# Designing a minibinder against a bacterial DUF4214 protein

The target is a bacterial protein containing a DUF4214 domain. Its binding site is built from helices and loops that mix aromatic side chains with lysines and arginines. The binder has 81 residues and meets this site with two helices joined by a loop.

Target sequence: MDFIQGFKPMLTPKEMLHMGIFGGTYFAELIDYKMFPSNWFEDLDESYFLSKNYLTNVNHFKIRSGQTQKQWEEKGWIHEDDPRGWFEWYCKFFLGRRHEDDERQINRWLAFCGPNGRWKNSIYSKIYQKKSTINKSFNVSPRIQQSLLHWSYLVNKKDFEDWKFNKGINSKGH

Starting binder: MSDEERKRRIRARMARIMERMDPIVDRRDEQLLIEIEIFRAIGGSPEYAKLNKPFEKRYARVSKRYEKLHARYLRLEAKLH

All structures and binding effects described here come from computation, not experiment. Each round mutates the parent sequence, meaning the best binder so far.

## Round 1

Q: What does Ser45Phe do in the binder's loop?

A: Predicted binding is essentially unchanged, and the parent sequence stays. Phenylalanine keeps serine's contact with target Trp77 and adds target Arg104. However, the backbone hydrogen bonds from binder Phe39 and Ala41 to target Arg108 and Trp77 disappear, possibly cancelling the gain.

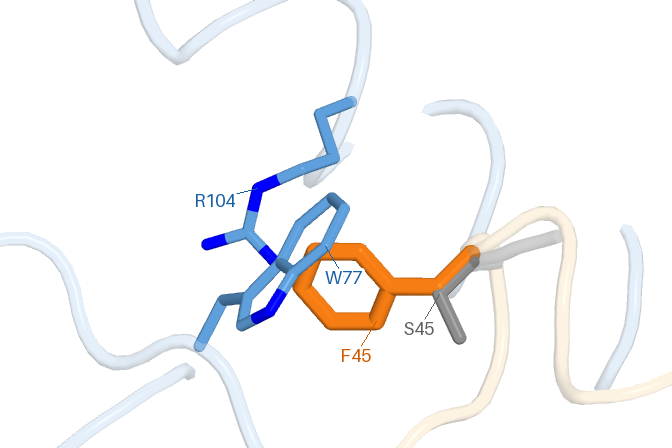
Ser45Phe beside target Trp77 and Arg104, with the old side chain gray, the new one orange and target residues blue. Throughout, dashed lines are the polar contacts of just the one model drawn; the text counts only contacts that most of the models share.

## Round 2

Q: How do Arg28Tyr, Arg40Asn, Ser45Gln and Glu67Asp fare together?

A: Predicted binding is weaker, so all are dropped. Binder Asn40 gains a hydrogen bond to target Trp151, and binder Asp67 a salt bridge to target Lys167. But tyrosine loses binder Arg28's hydrogen bonds to target Ser122 and Ser125, and some backbone bonds near the loop vanish. No single mutation can be blamed.

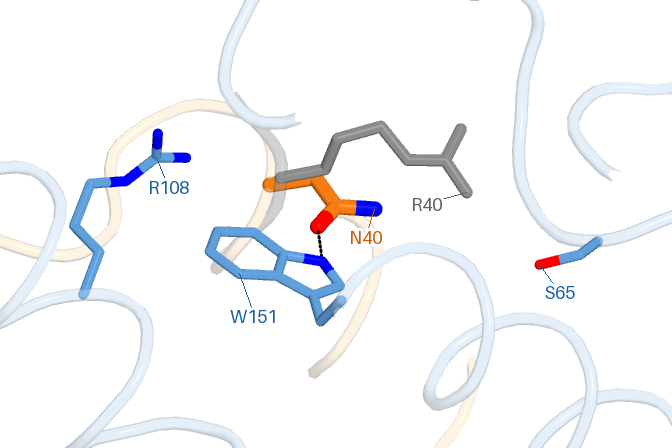
Arg40Asn with target Ser65, Arg108 and Trp151.

## Round 3

Q: What about Arg28Lys and Asp29Glu in the first helix, with Glu47Phe and Leu51Lys in the second?

A: This variant is predicted to bind more weakly and is set aside. The binder shifts, and its positions 28, 47 and 51 lose their hold on the target's serines, Lys75 and Trp72, respectively. Binder Glu29 still pairs with target Lys126 but no longer hydrogen-bonds to target Ser141. Any of these losses could contribute.

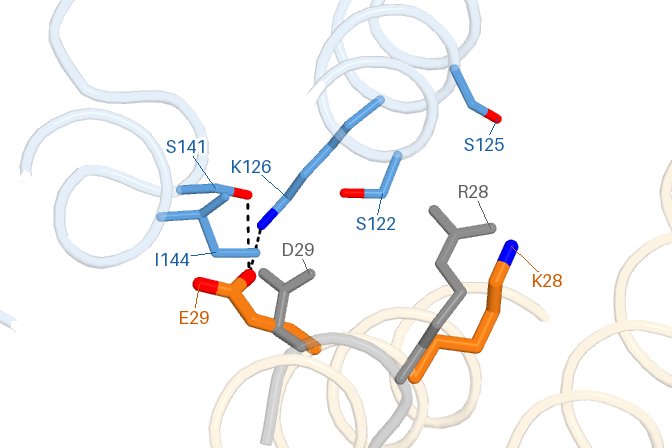
Asp29Glu and Arg28Lys with target Ser122, Ser125, Lys126, Ser141 and Ile144.

## Round 4

Q: What follows from Arg40His, near the end of the first helix?

A: Predicted binding is about the same, and the parent sequence stands. This position bonds to target Arg108 through its backbone, which histidine does equally well. The ring adds packing against target Trp151, perhaps offset by binder Glu37 leaving target Gly66 and binder Ile42 leaving target Lys75 and Gly76.

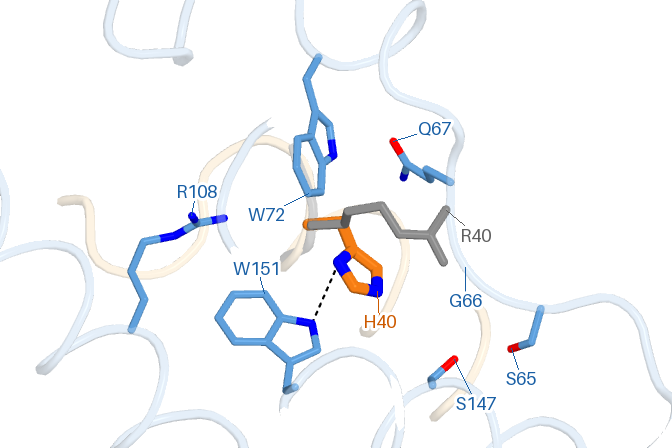
Arg40His amid target residues including Gly66, Trp72, Arg108 and Trp151.

## Round 5

Q: Asp29Asn swaps a carboxylate for an amide in the first helix. What happens?

A: Predicted binding is greatly reduced, so aspartate stays. It forms a salt bridge with target Lys126, hydrogen-bonds to target Ser141 and rests against target Ile144. With asparagine, the binder cannot be placed reliably. The side chains are similar in size, which suggests that the negative charge matters.

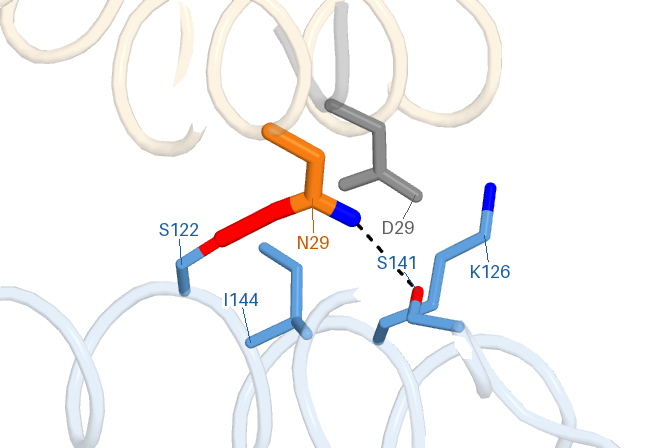
Asp29Asn with target Ser122, Lys126, Ser141 and Ile144.

## Round 6

Q: How does the binder respond to Pro23Arg, Val25Trp, Phe55Trp and Ala71Glu?

A: It is predicted to bind more tightly and becomes the parent sequence. Where valine meets only target Lys126, the broad indole of binder Trp25 also covers target Ser122 and Ser125 and hydrogen-bonds to target Gln129. Binder Trp55 only grazes target Arg118, but binder Asn52 and Glu56 now engage that arginine. Meanwhile, binder Arg28 loses its serine bonds.

Binder positions 23 and 71 make no lasting contact, though removing proline may steady the first helix. Trp25 is a plausible contributor, but the credit belongs to the set.

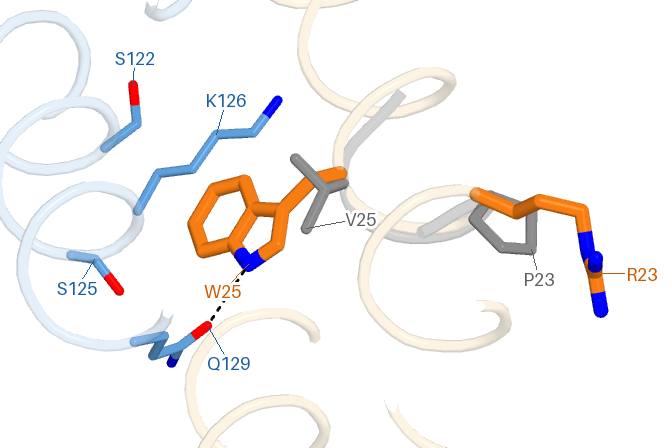
Val25Trp and Pro23Arg with target Ser122, Ser125, Lys126 and Gln129.

## Round 7

Q: What does Ile42Met do just before the loop?

A: Predicted binding is reduced, and isoleucine is retained. It touches target Trp72 and Lys75, whereas methionine keeps only the lysine. Hydrogen bonds from binder Phe39 and Asn52 also go. The branched side chain may fit this edge better than a flexible one.

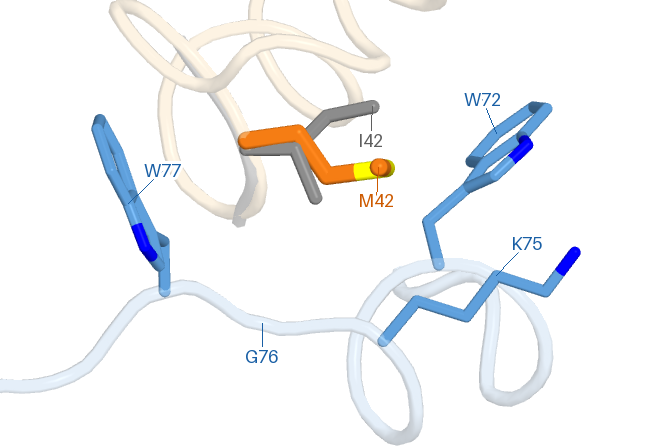
Ile42Met with target Trp72, Lys75, Gly76 and Trp77.

## Round 8

Q: Glu30Asp shortens an acidic side chain in the first helix. What is the effect?

A: Predicted binding is weaker, so glutamate remains. Either acid pairs with target Arg143, but with aspartate, binder Trp25, Leu32 and Ile42 each lose some packing. Perhaps the shorter reach preserves the salt bridge at the expense of fit elsewhere.

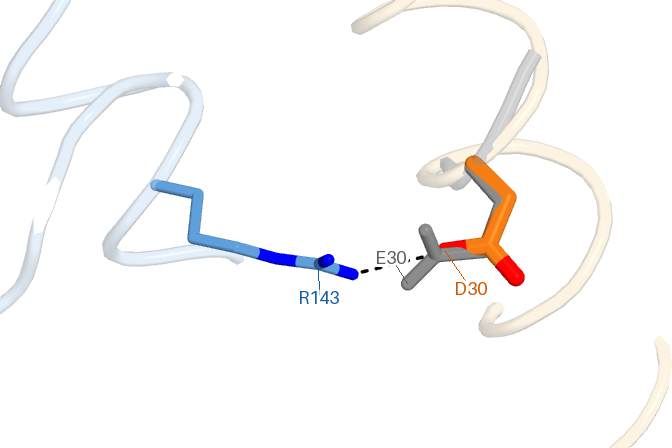
Glu30Asp beside target Arg143.

## Round 9

Q: What comes of Pro46Glu, at the start of the second helix?

A: Predicted binding is improved, giving a new parent sequence. Neither residue has a stable contact with the target. Farther away, binder Arg28 regains its bonds to target Ser122 and Ser125, and binder Met18 meets target Gln129. The effect appears indirect, and local contacts do not explain it.

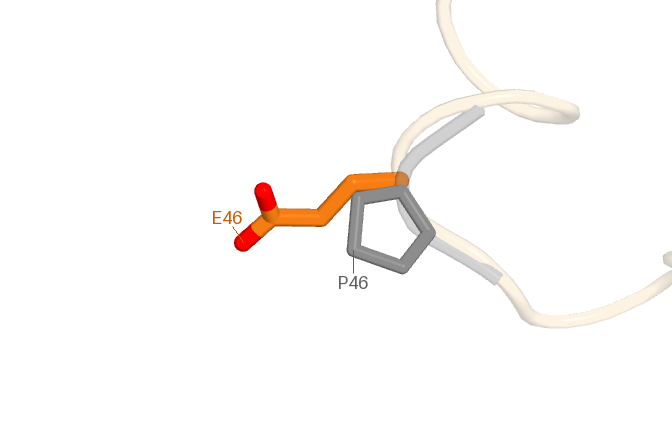
Pro46Glu, with no target residue near enough to draw.

## Round 10

Q: And Ala12Glu, early in the first helix?

A: Predicted binding is effectively unchanged, and the mutation is not kept. Neither side chain engages the target, so the added charge probably has nothing there to act on.

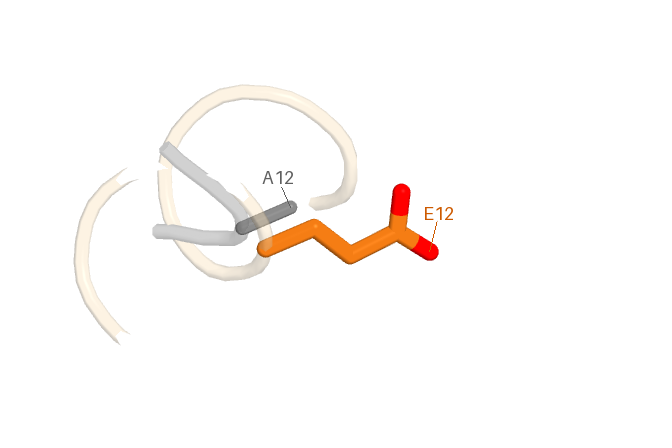
Ala12Glu, with no target residue within drawing range.

## Round 11

Q: What happens when Leu33Gln makes a first-helix position polar?

A: Predicted binding holds about level, and the parent sequence keeps leucine. Leucine lies against target Arg143 and Ile144, while glutamine retains only the arginine. The lost contact seems dispensable, perhaps because binder Leu32 and Ile36 also cover that isoleucine.

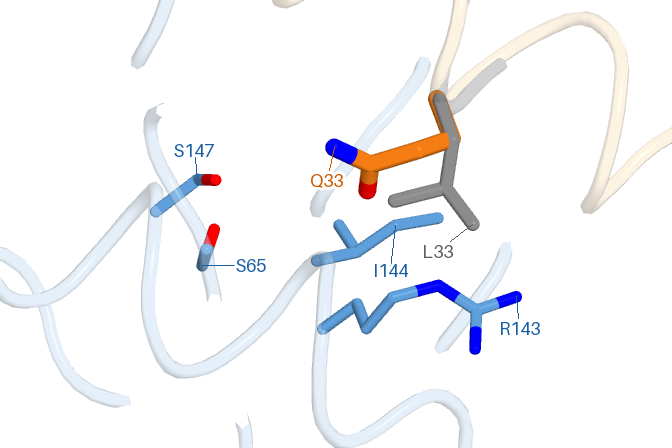
Leu33Gln with target Ser65, Arg143, Ile144 and Ser147.

## Round 12

Q: How does Ile38Phe fare, late in the first helix?

A: There is little change in predicted binding, so isoleucine stays. Phenylalanine gives up the contact with target Trp72, and hydrogen bonds from binder Arg28 and Glu37 to target Ser122 and Thr68 are lost. The contacts do not explain why this is tolerated.

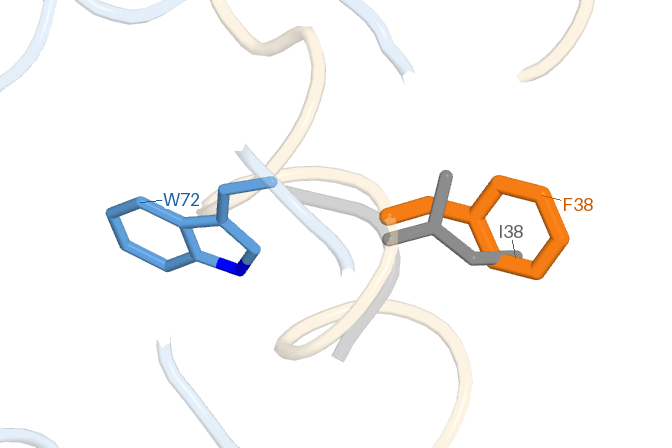
Ile38Phe beside target Trp72.

## Round 13

Q: What results from combining Trp25Gln, Ala41Leu, Glu47Asp and Leu74Glu?

A: Predicted binding is much weaker, and the set is discarded. Binder Gln25 hydrogen-bonds to target Gln129 but loses target Ser125, and the shorter binder Asp47 loses the salt bridge to target Lys75. Binder Leu41 touches target Trp72, Trp77 and Ile78 but lacks alanine's backbone bond to Trp77, so its bulk may hold the chains apart. Binder position 74 skims target Tyr128 either way. The individual effects cannot be separated.

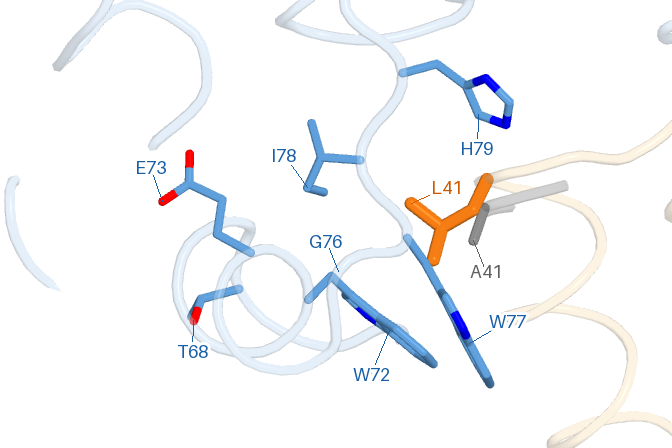
Ala41Leu amid target residues including Trp72, Trp77 and Ile78.

## Round 14

Q: What does Tyr66Ile do in the second helix?

A: Predicted binding is stronger, and the mutation joins the parent sequence. Tyrosine sits against target Gln129, which isoleucine merely brushes. Binder Met18 and Met21 also leave that glutamine, while binder Trp25 gains a hydrogen bond to it. Binder Arg28 switches from the side chain of target Ser122 to its backbone. The smaller residue may give its neighbours room to settle.

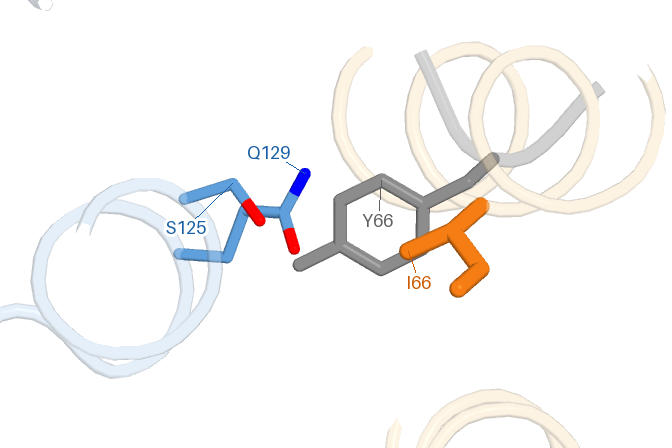
Tyr66Ile with target Ser125 and Gln129.

## Round 15

Q: How does Asp29Asn behave in this parent sequence?

A: The variant is predicted to bind far more weakly and is rejected. Aspartate's contacts with target Lys126, Ser141 and Ile144 vanish, and the binder sits differently on the target. As in round 5, the charge appears to anchor the interface.

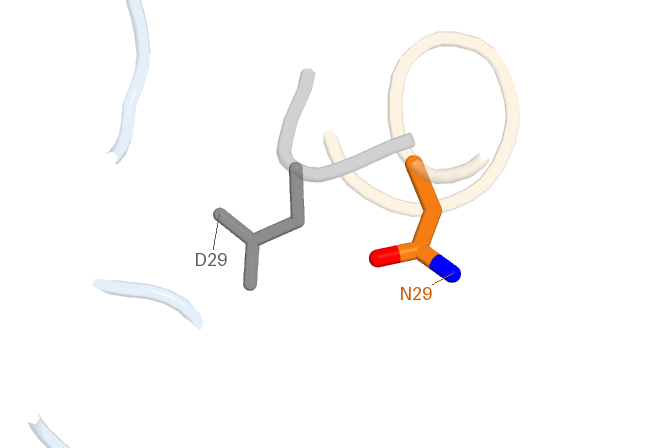
Asp29Asn, with the old binder overlaid on the new placement and no target residue close enough to show.

## The resulting design

The best design comes from round 14 and is predicted to bind far more tightly than the starting binder, with a confidently modelled interface. It carries Pro23Arg, Val25Trp, Pro46Glu, Phe55Trp, Tyr66Ile and Ala71Glu.

Final binder: MSDEERKRRIRARMARIMERMDRIWDRRDEQLLIEIEIFRAIGGSEEYAKLNKPWEKRYARVSKRIEKLHERYLRLEAKLH

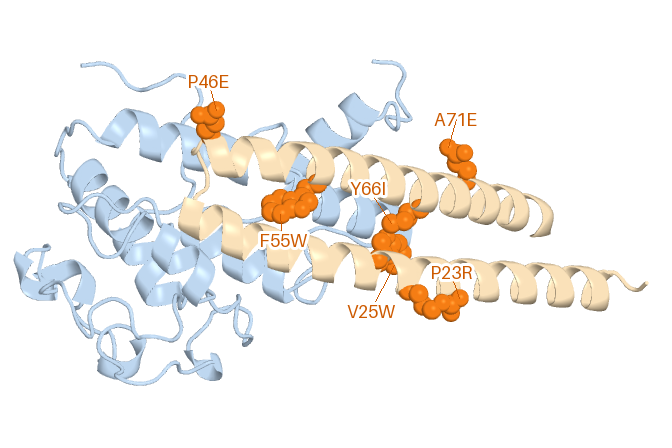
The final complex, with the target pale blue, the binder pale orange and side chains that differ from the start as orange spheres.

## What this target wants

The predictions most clearly favor aspartate at binder position 29, facing target Lys126 and Ser141. Other acids complement the basic site: binder Glu35 and Glu56 pair with target Arg118, and binder Glu47 with target Lys75.

Binder Leu32, Ile36 and Phe39, never varied here, form the modelled hydrophobic centre against target Phe112, Trp119, Ile144 and Trp151. Nearby, the predictions favor branched Ile42 in the binder. Bulky Trp25, hydrogen-bonding Arg28 and small Ala41 also seem to suit the binder, although that evidence comes from combined mutations. Binder Glu46 and Ile66 each improve predicted binding with little or no direct contact, while positions 12, 33, 38, 40 and 45 tolerate the single substitutions tried.

The predictions argue against shortening binder Glu30, placing methionine at 42, changing several established contacts as in rounds 2, 3 and 13, and above all neutralizing binder Asp29.